# Interface edits in an antibody Fv against a HicB family antitoxin

A surface that mixes exposed backbone, nonpolar side chains and charged groups poses a problem of compensation: a binder gains by covering hydrocarbon, but must replace the water it strips from every polar group nearby. The site considered here, on a type II toxin-antitoxin system HicB family antitoxin from Ligilactobacillus, presented such a mixture.

Target sequence: MRKMTYLAVLNNSSNPDDVYTVTFPDVPGTVSEGKGIDQALKNGAEALGLMLYDMDDLPEASDIDEVREKNREAVVRLVAVDLEETCKAVREIG

Starting Fv, heavy-chain and light-chain variable domains: VH: EVQLVESGGGLVQPGGSLRLSCAASGFTFSDYWMNWVRQAPGKGLEWVGEIRNKYNSYTTHYAESVKGRFTISRDDSKNSLYLQMNSLKTEDTAVYYCARQPVIEYLGTFISRGFDPWGQGTTVTVSS VL: DIVMTQTPLSLSVTPGQPASISCKSSQSLLNSYGKTLLNWVLQKPGQSPQRLIYELSRRSSGVPDRFSGSGSGTDFTLKISRVEAEDVGVYYCMQTLELPTFGQGTKLEIK

All structures described, and all gains, losses and ties in binding, were computed rather than measured. Residues were numbered sequentially along each chain, not by an antibody convention. Each design was made from, and compared with, the best one up to that point, termed the parent.

## The heavy-chain loops

The heavy-chain Y55W and Y106F mutant was predicted to bind the target more avidly than the starting Fv, and became the parent. Whereas the starting Fv could not be placed reliably on the target, this design set F106, in CDR-H3, against target L50, A89 and V90, a nonpolar patch suited to an aromatic ring. W55, in CDR-H2, made no persistent contact. With no earlier pose for comparison, the gain could not be assigned to either edit.

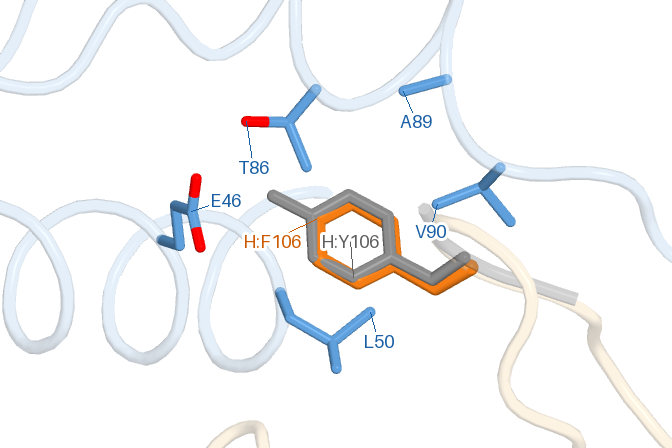
Heavy-chain Y106F beside target E46, L50, T86, A89 and V90, with the old side chain in gray, the new one in orange and the target's residues in blue. Only one of the repeated predictions is pictured each time, with dashes for its possible hydrogen bonds; the text follows the consensus of the predictions, so the two can differ.

Heavy-chain Y32F with E105I destabilized the modelled complex, and the parent was retained. Y32, in CDR-H1, had rested on target G94, while E105, in CDR-H3, had formed a main-chain hydrogen bond with target R91. The variant had no dependable pose. Isoleucine can make the same backbone bond in principle, so the cost may have come from the changed side chain at 105, the missing hydroxyl at 32, or both.

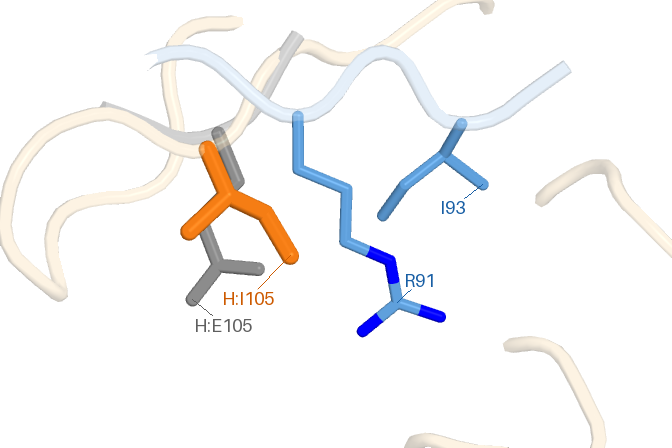
Heavy-chain E105I with target R91 and I93.

The next design carried heavy-chain D31L and W33R, and its predicted hold on the target was far looser. Both CDR-H1 residues had been peripheral, D31 grazing target I93 and G94 and W33 grazing I93, yet the variant had no well-defined binding mode and was discarded. Such light contacts did not explain so large a loss. One possibility was that exchanging a bulky aromatic for a charge disturbed the packing of the binder's own loops.

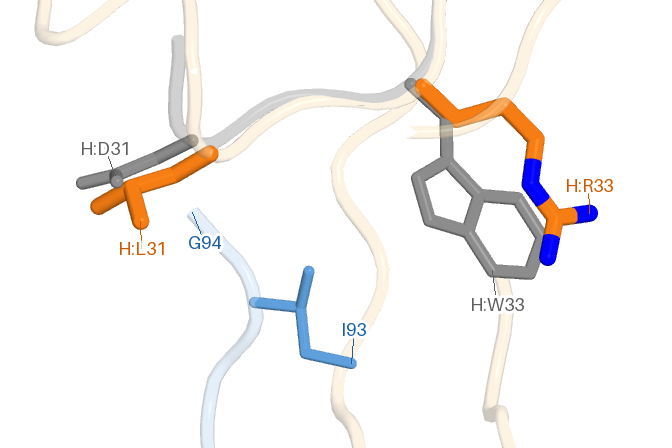
Heavy-chain D31L and W33R, laid onto the parent's pose, with target I93 and G94.

## CDR-H3 and the neighbouring CDR-L1

Heavy-chain V103A with light-chain S32R made for a better predicted binder, and both edits were carried forward. In CDR-H3, alanine gave up valine's packing against target I93 but preserved the main-chain hydrogen bond to it. In CDR-L1, where serine had lacked a steady partner, the longer, cationic arginine formed a salt bridge with target E46.

Other contacts shifted too. Heavy-chain W55 met target R91, heavy-chain F106 reached target T86, and light-chain Y33 settled on target L50, while light-chain R58 lost its hydrogen bond to the backbone of target M51. The new charge pair was a plausible contributor, although neither edit was tested alone.

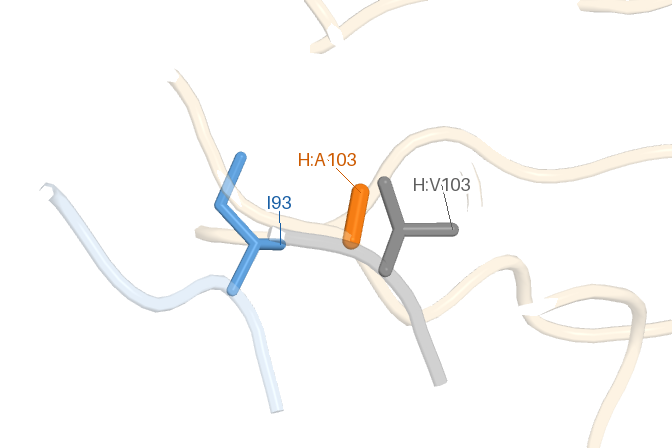
Heavy-chain V103A with target I93.

The heavy-chain F110E and R113P mutant was expected to bind far less avidly than the parent and was dropped. R113 had hydrogen-bonded to target Y53 and formed salt bridges with target D54 and E92, whereas F110 had only brushed target I93. No reliable placement was found for the variant. Proline could supply none of arginine's polar interactions and may have distorted CDR-H3, and glutamate at 110 would have put a charge beside a nonpolar side chain.

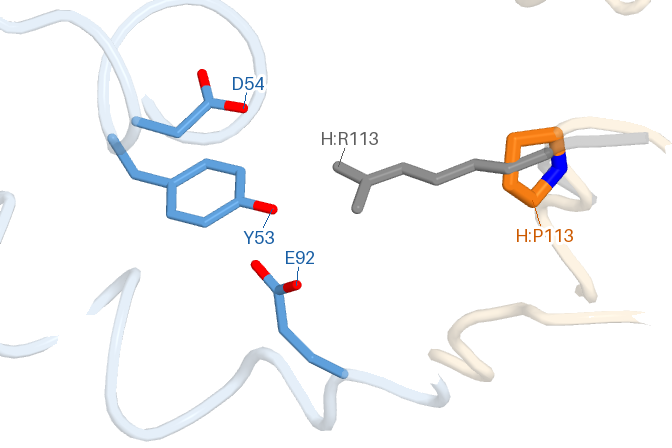
Heavy-chain R113P, laid onto the parent's pose, with target Y53, D54 and E92.

Heavy-chain E105S with L107I was computed to destabilize the complex, and neither edit was kept. Serine retained the main-chain hydrogen bond with target R91, and isoleucine lay against target E46 as leucine had. The evident difference was that glutamate had also packed against target I93 in this parent. Removal of its charge, or the stiffer β-branched residue at 107, may also have mattered.

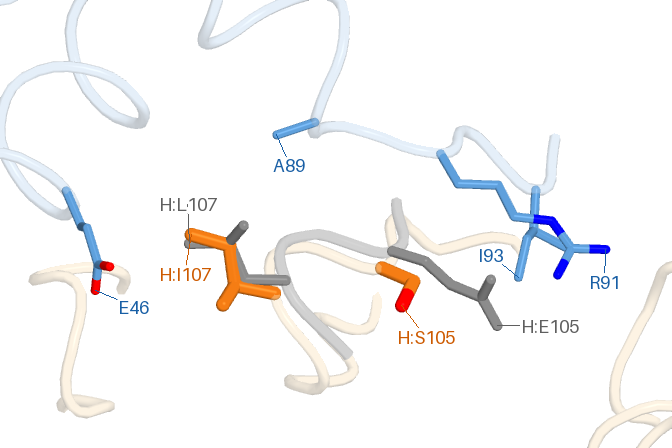
Heavy-chain E105S and L107I with target E46, A89, R91 and I93.

With heavy-chain P102R and light-chain L30Q, the predicted hold was tighter, and this design became the parent. Proline had skimmed target I93 and G94, and arginine skimmed only I93. Glutamine made marginal contact with target G29 and V31, where leucine had made no lasting contact. Heavy-chain R113 meanwhile lost its salt bridge with target E92. These changes offered no clear explanation for the gain.

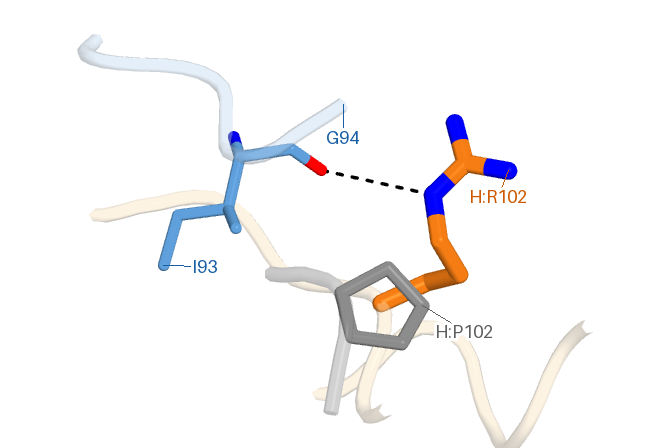
Heavy-chain P102R with target I93 and G94.

## The light-chain loops and CDR-H1

Light-chain K35I with R58H made for a worse predicted binder, so the parent stood. K35, in CDR-L1, had lain across target L50 and M51, but the shorter isoleucine reached only L50. R58, in CDR-L2, had formed a salt bridge with target D54, whereas histidine, shorter and mostly neutral, found no steady partner. Reach appeared to matter at both positions, and lysine illustrated how a charged residue can pack through its long hydrocarbon stem.

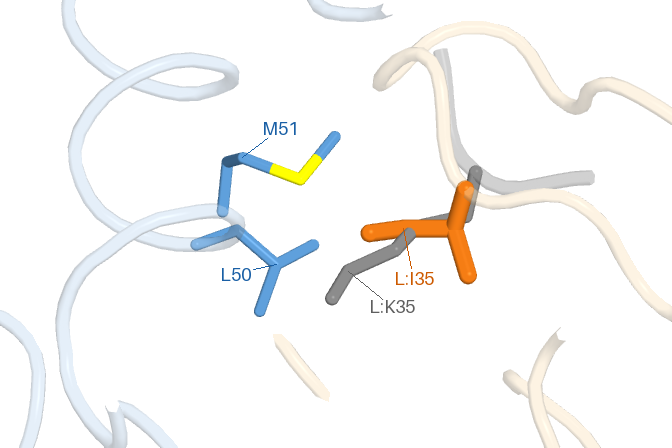
Light-chain K35I with target L50 and M51.

The mutant combining heavy-chain Y32M and light-chain G34S was predicted to bind more avidly than the parent, and replaced it. Methionine covered target I93 and G94 as tyrosine had, though without the hydrogen bond to the G94 backbone. Serine, like glycine, hydrogen-bonded to the backbone of target V31, and it added packing against target T30. That addition may have helped, but the two edits were not separated.

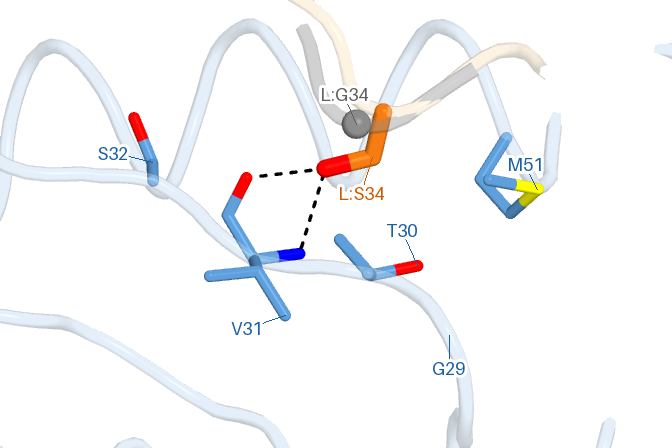
Light-chain G34S with target G29, T30, V31, S32 and M51.

Light-chain Y33F with S34D destabilized the modelled complex and was not retained. Phenylalanine kept tyrosine's contacts with target E46 and L50 but lost A47. Aspartate leaned on target V31, giving up serine's hydrogen bond to that backbone and its contact with target T30. Heavy-chain F106 also lost contact with target E46. Both edits removed a hydroxyl, and a carboxylate, which cannot donate a hydrogen bond and is costly to dehydrate, was probably a poor substitute at 34.

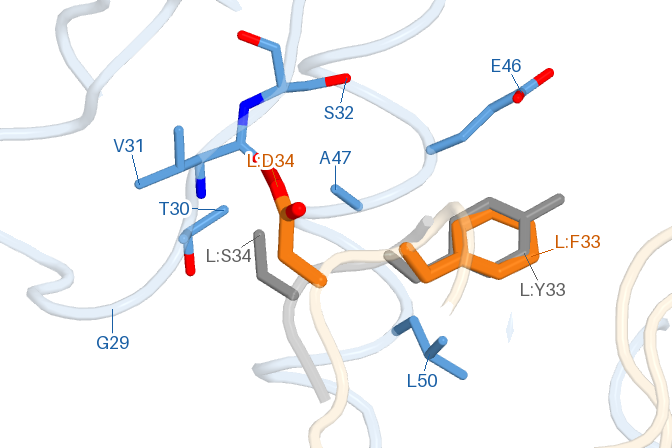
Light-chain S34D and Y33F with target T30, V31, E46, A47 and L50 among the residues drawn.

## CDR-H3 along the target's strand and helices

Heavy-chain E105Y, made alone, loosened the predicted hold and was set aside. The main-chain hydrogen bond with target R91 persisted, and the ring added packing against target I93, so more contact did not mean a better design. Every design that replaced this glutamate had fared worse, which suggested that its negative charge was useful near target R91.

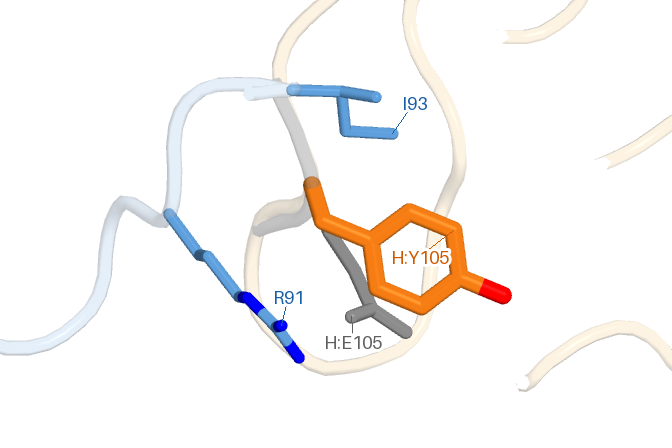
Heavy-chain E105Y with target R91 and I93.

Heavy-chain A103R with I104L made for an essentially unchanged binder in the prediction, and the parent was kept. Arginine preserved the main-chain bond with target I93 and added side-chain packing there. Leucine still touched target E92 but, unlike isoleucine, missed V90, and heavy-chain R113 lost its hydrogen bond to target Y53. The gained and lost contacts may have roughly cancelled.

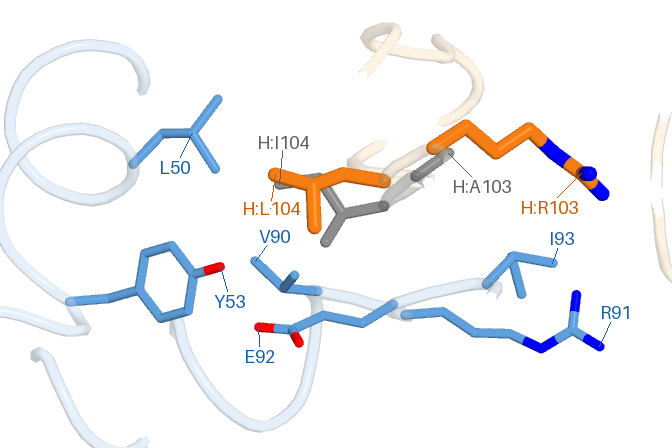
Heavy-chain I104L and A103R with target L50, Y53, V90, R91, E92 and I93.

The heavy-chain F106Y mutant was expected to bind more avidly than the parent, and was carried forward. The ring kept its contacts with target E46, L50, T86, A89 and V90, and the residue gained a hydrogen bond to the E46 backbone, presumably through its hydroxyl. This single edit restored the starting residue. The first design's gain may therefore have come from heavy-chain Y55W, or the preference at 106 may have shifted as its surroundings changed.

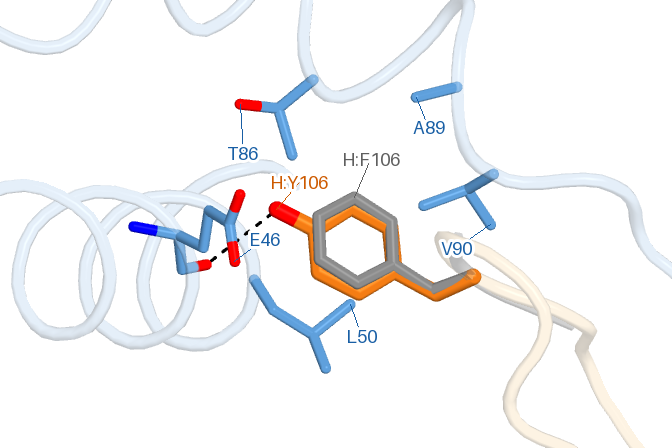
Heavy-chain F106Y with target E46, L50, T86, A89 and V90.

Heavy-chain Y106D with F110L was computed to destabilize the complex severely, leaving no trustworthy pose, and was rejected. Y106 had occupied the patch around target L50 and V90, and F110 had packed against target I93. Aspartate at 106 would have left that patch largely uncovered and brought a like charge close to target E46. This seemed the likelier cause, although loss of the ring at 110 could have contributed.

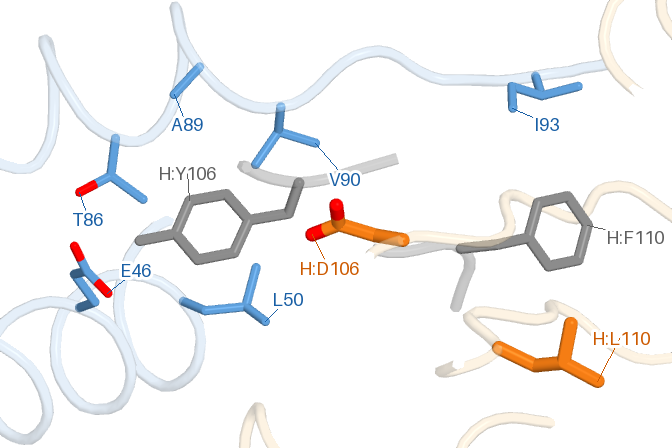
Heavy-chain Y106D and F110L, laid onto the parent's pose, with target E46, L50, T86, A89, V90 and I93.

With heavy-chain I104G alone, the predicted hold was far looser, and the parent remained. Isoleucine had sat against target V90 and E92, whereas the glycine variant could not be positioned with confidence. Since leucine had been tolerated in a paired edit, the position appeared to need nonpolar bulk. Glycine probably also made the backbone more flexible between heavy-chain A103 and E105, both of which bonded to the target strand.

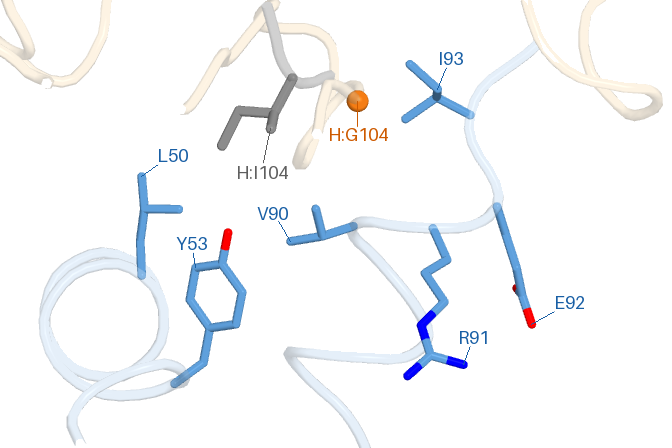
Heavy-chain I104G with target L50, Y53, V90, R91, E92 and I93.

## The assembled interface

The best design overall was the one produced by heavy-chain F106Y. It was predicted to bind far better than the starting Fv, with a confidently modelled interface. It differed from the start by heavy-chain Y32M, Y55W, P102R and V103A and light-chain L30Q, S32R and G34S.

Final Fv: VH: EVQLVESGGGLVQPGGSLRLSCAASGFTFSDMWMNWVRQAPGKGLEWVGEIRNKWNSYTTHYAESVKGRFTISRDDSKNSLYLQMNSLKTEDTAVYYCARQRAIEYLGTFISRGFDPWGQGTTVTVSS VL: DIVMTQTPLSLSVTPGQPASISCKSSQSLQNRYSKTLLNWVLQKPGQSPQRLIYELSRRSSGVPDRFSGSGSGTDFTLKISRVEAEDVGVYYCMQTLELPTFGQGTKLEIK

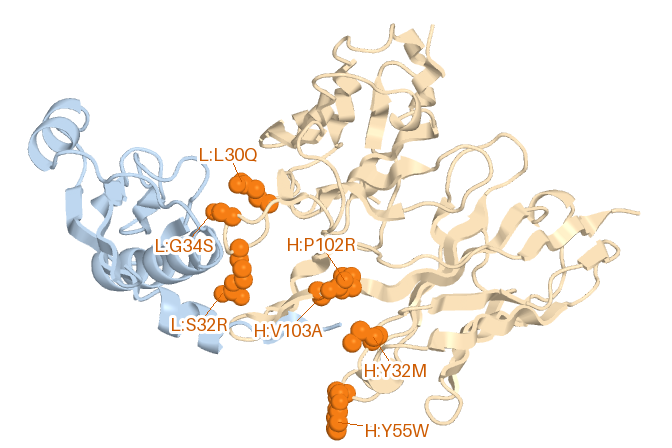
The whole final complex, with the target in pale blue, the binder in pale orange and side chains that differ from the start as orange spheres.

The predictions favored a CDR-H3 that paired with the target's C-terminal strand, through main-chain hydrogen bonds from heavy-chain 103 to target I93 and from heavy-chain 105 to target R91. Position 103 accommodated both small and long side chains, while 105 did best as glutamate, which formed a salt bridge with target R91 in the final model. Heavy-chain 104 called for aliphatic bulk, and 106 for an aromatic ring, preferably tyrosine, that could cover target L50, A89 and V90 while bonding to the E46 backbone. Heavy-chain M32 and F110 provided nonpolar cover for target I93, and heavy-chain L107 lay against target E46.

Around this core, the favored design met target D54 with long cationic side chains, heavy-chain R113 and light-chain R58, the former also engaging target Y53 and E92. Neutral polar light-chain Q30 and S34 bonded to the target backbone at G29 and V31, and light-chain Y33 and K35 covered the helix around target L50. Heavy-chain W55 and R102 and light-chain R32 arrived in improved designs but were not among the final contacts, so their roles remained uncertain.

Although many edits were assessed only in pairs, the predictions argued against glycine at heavy-chain 104, removing the acid at 105, replacing the arginines facing target D54, or shortening light-chain K35. They likewise disfavored designs that put an acid at light-chain 34 or a charge in place of the aromatic ring at heavy-chain 33, 106 or 110.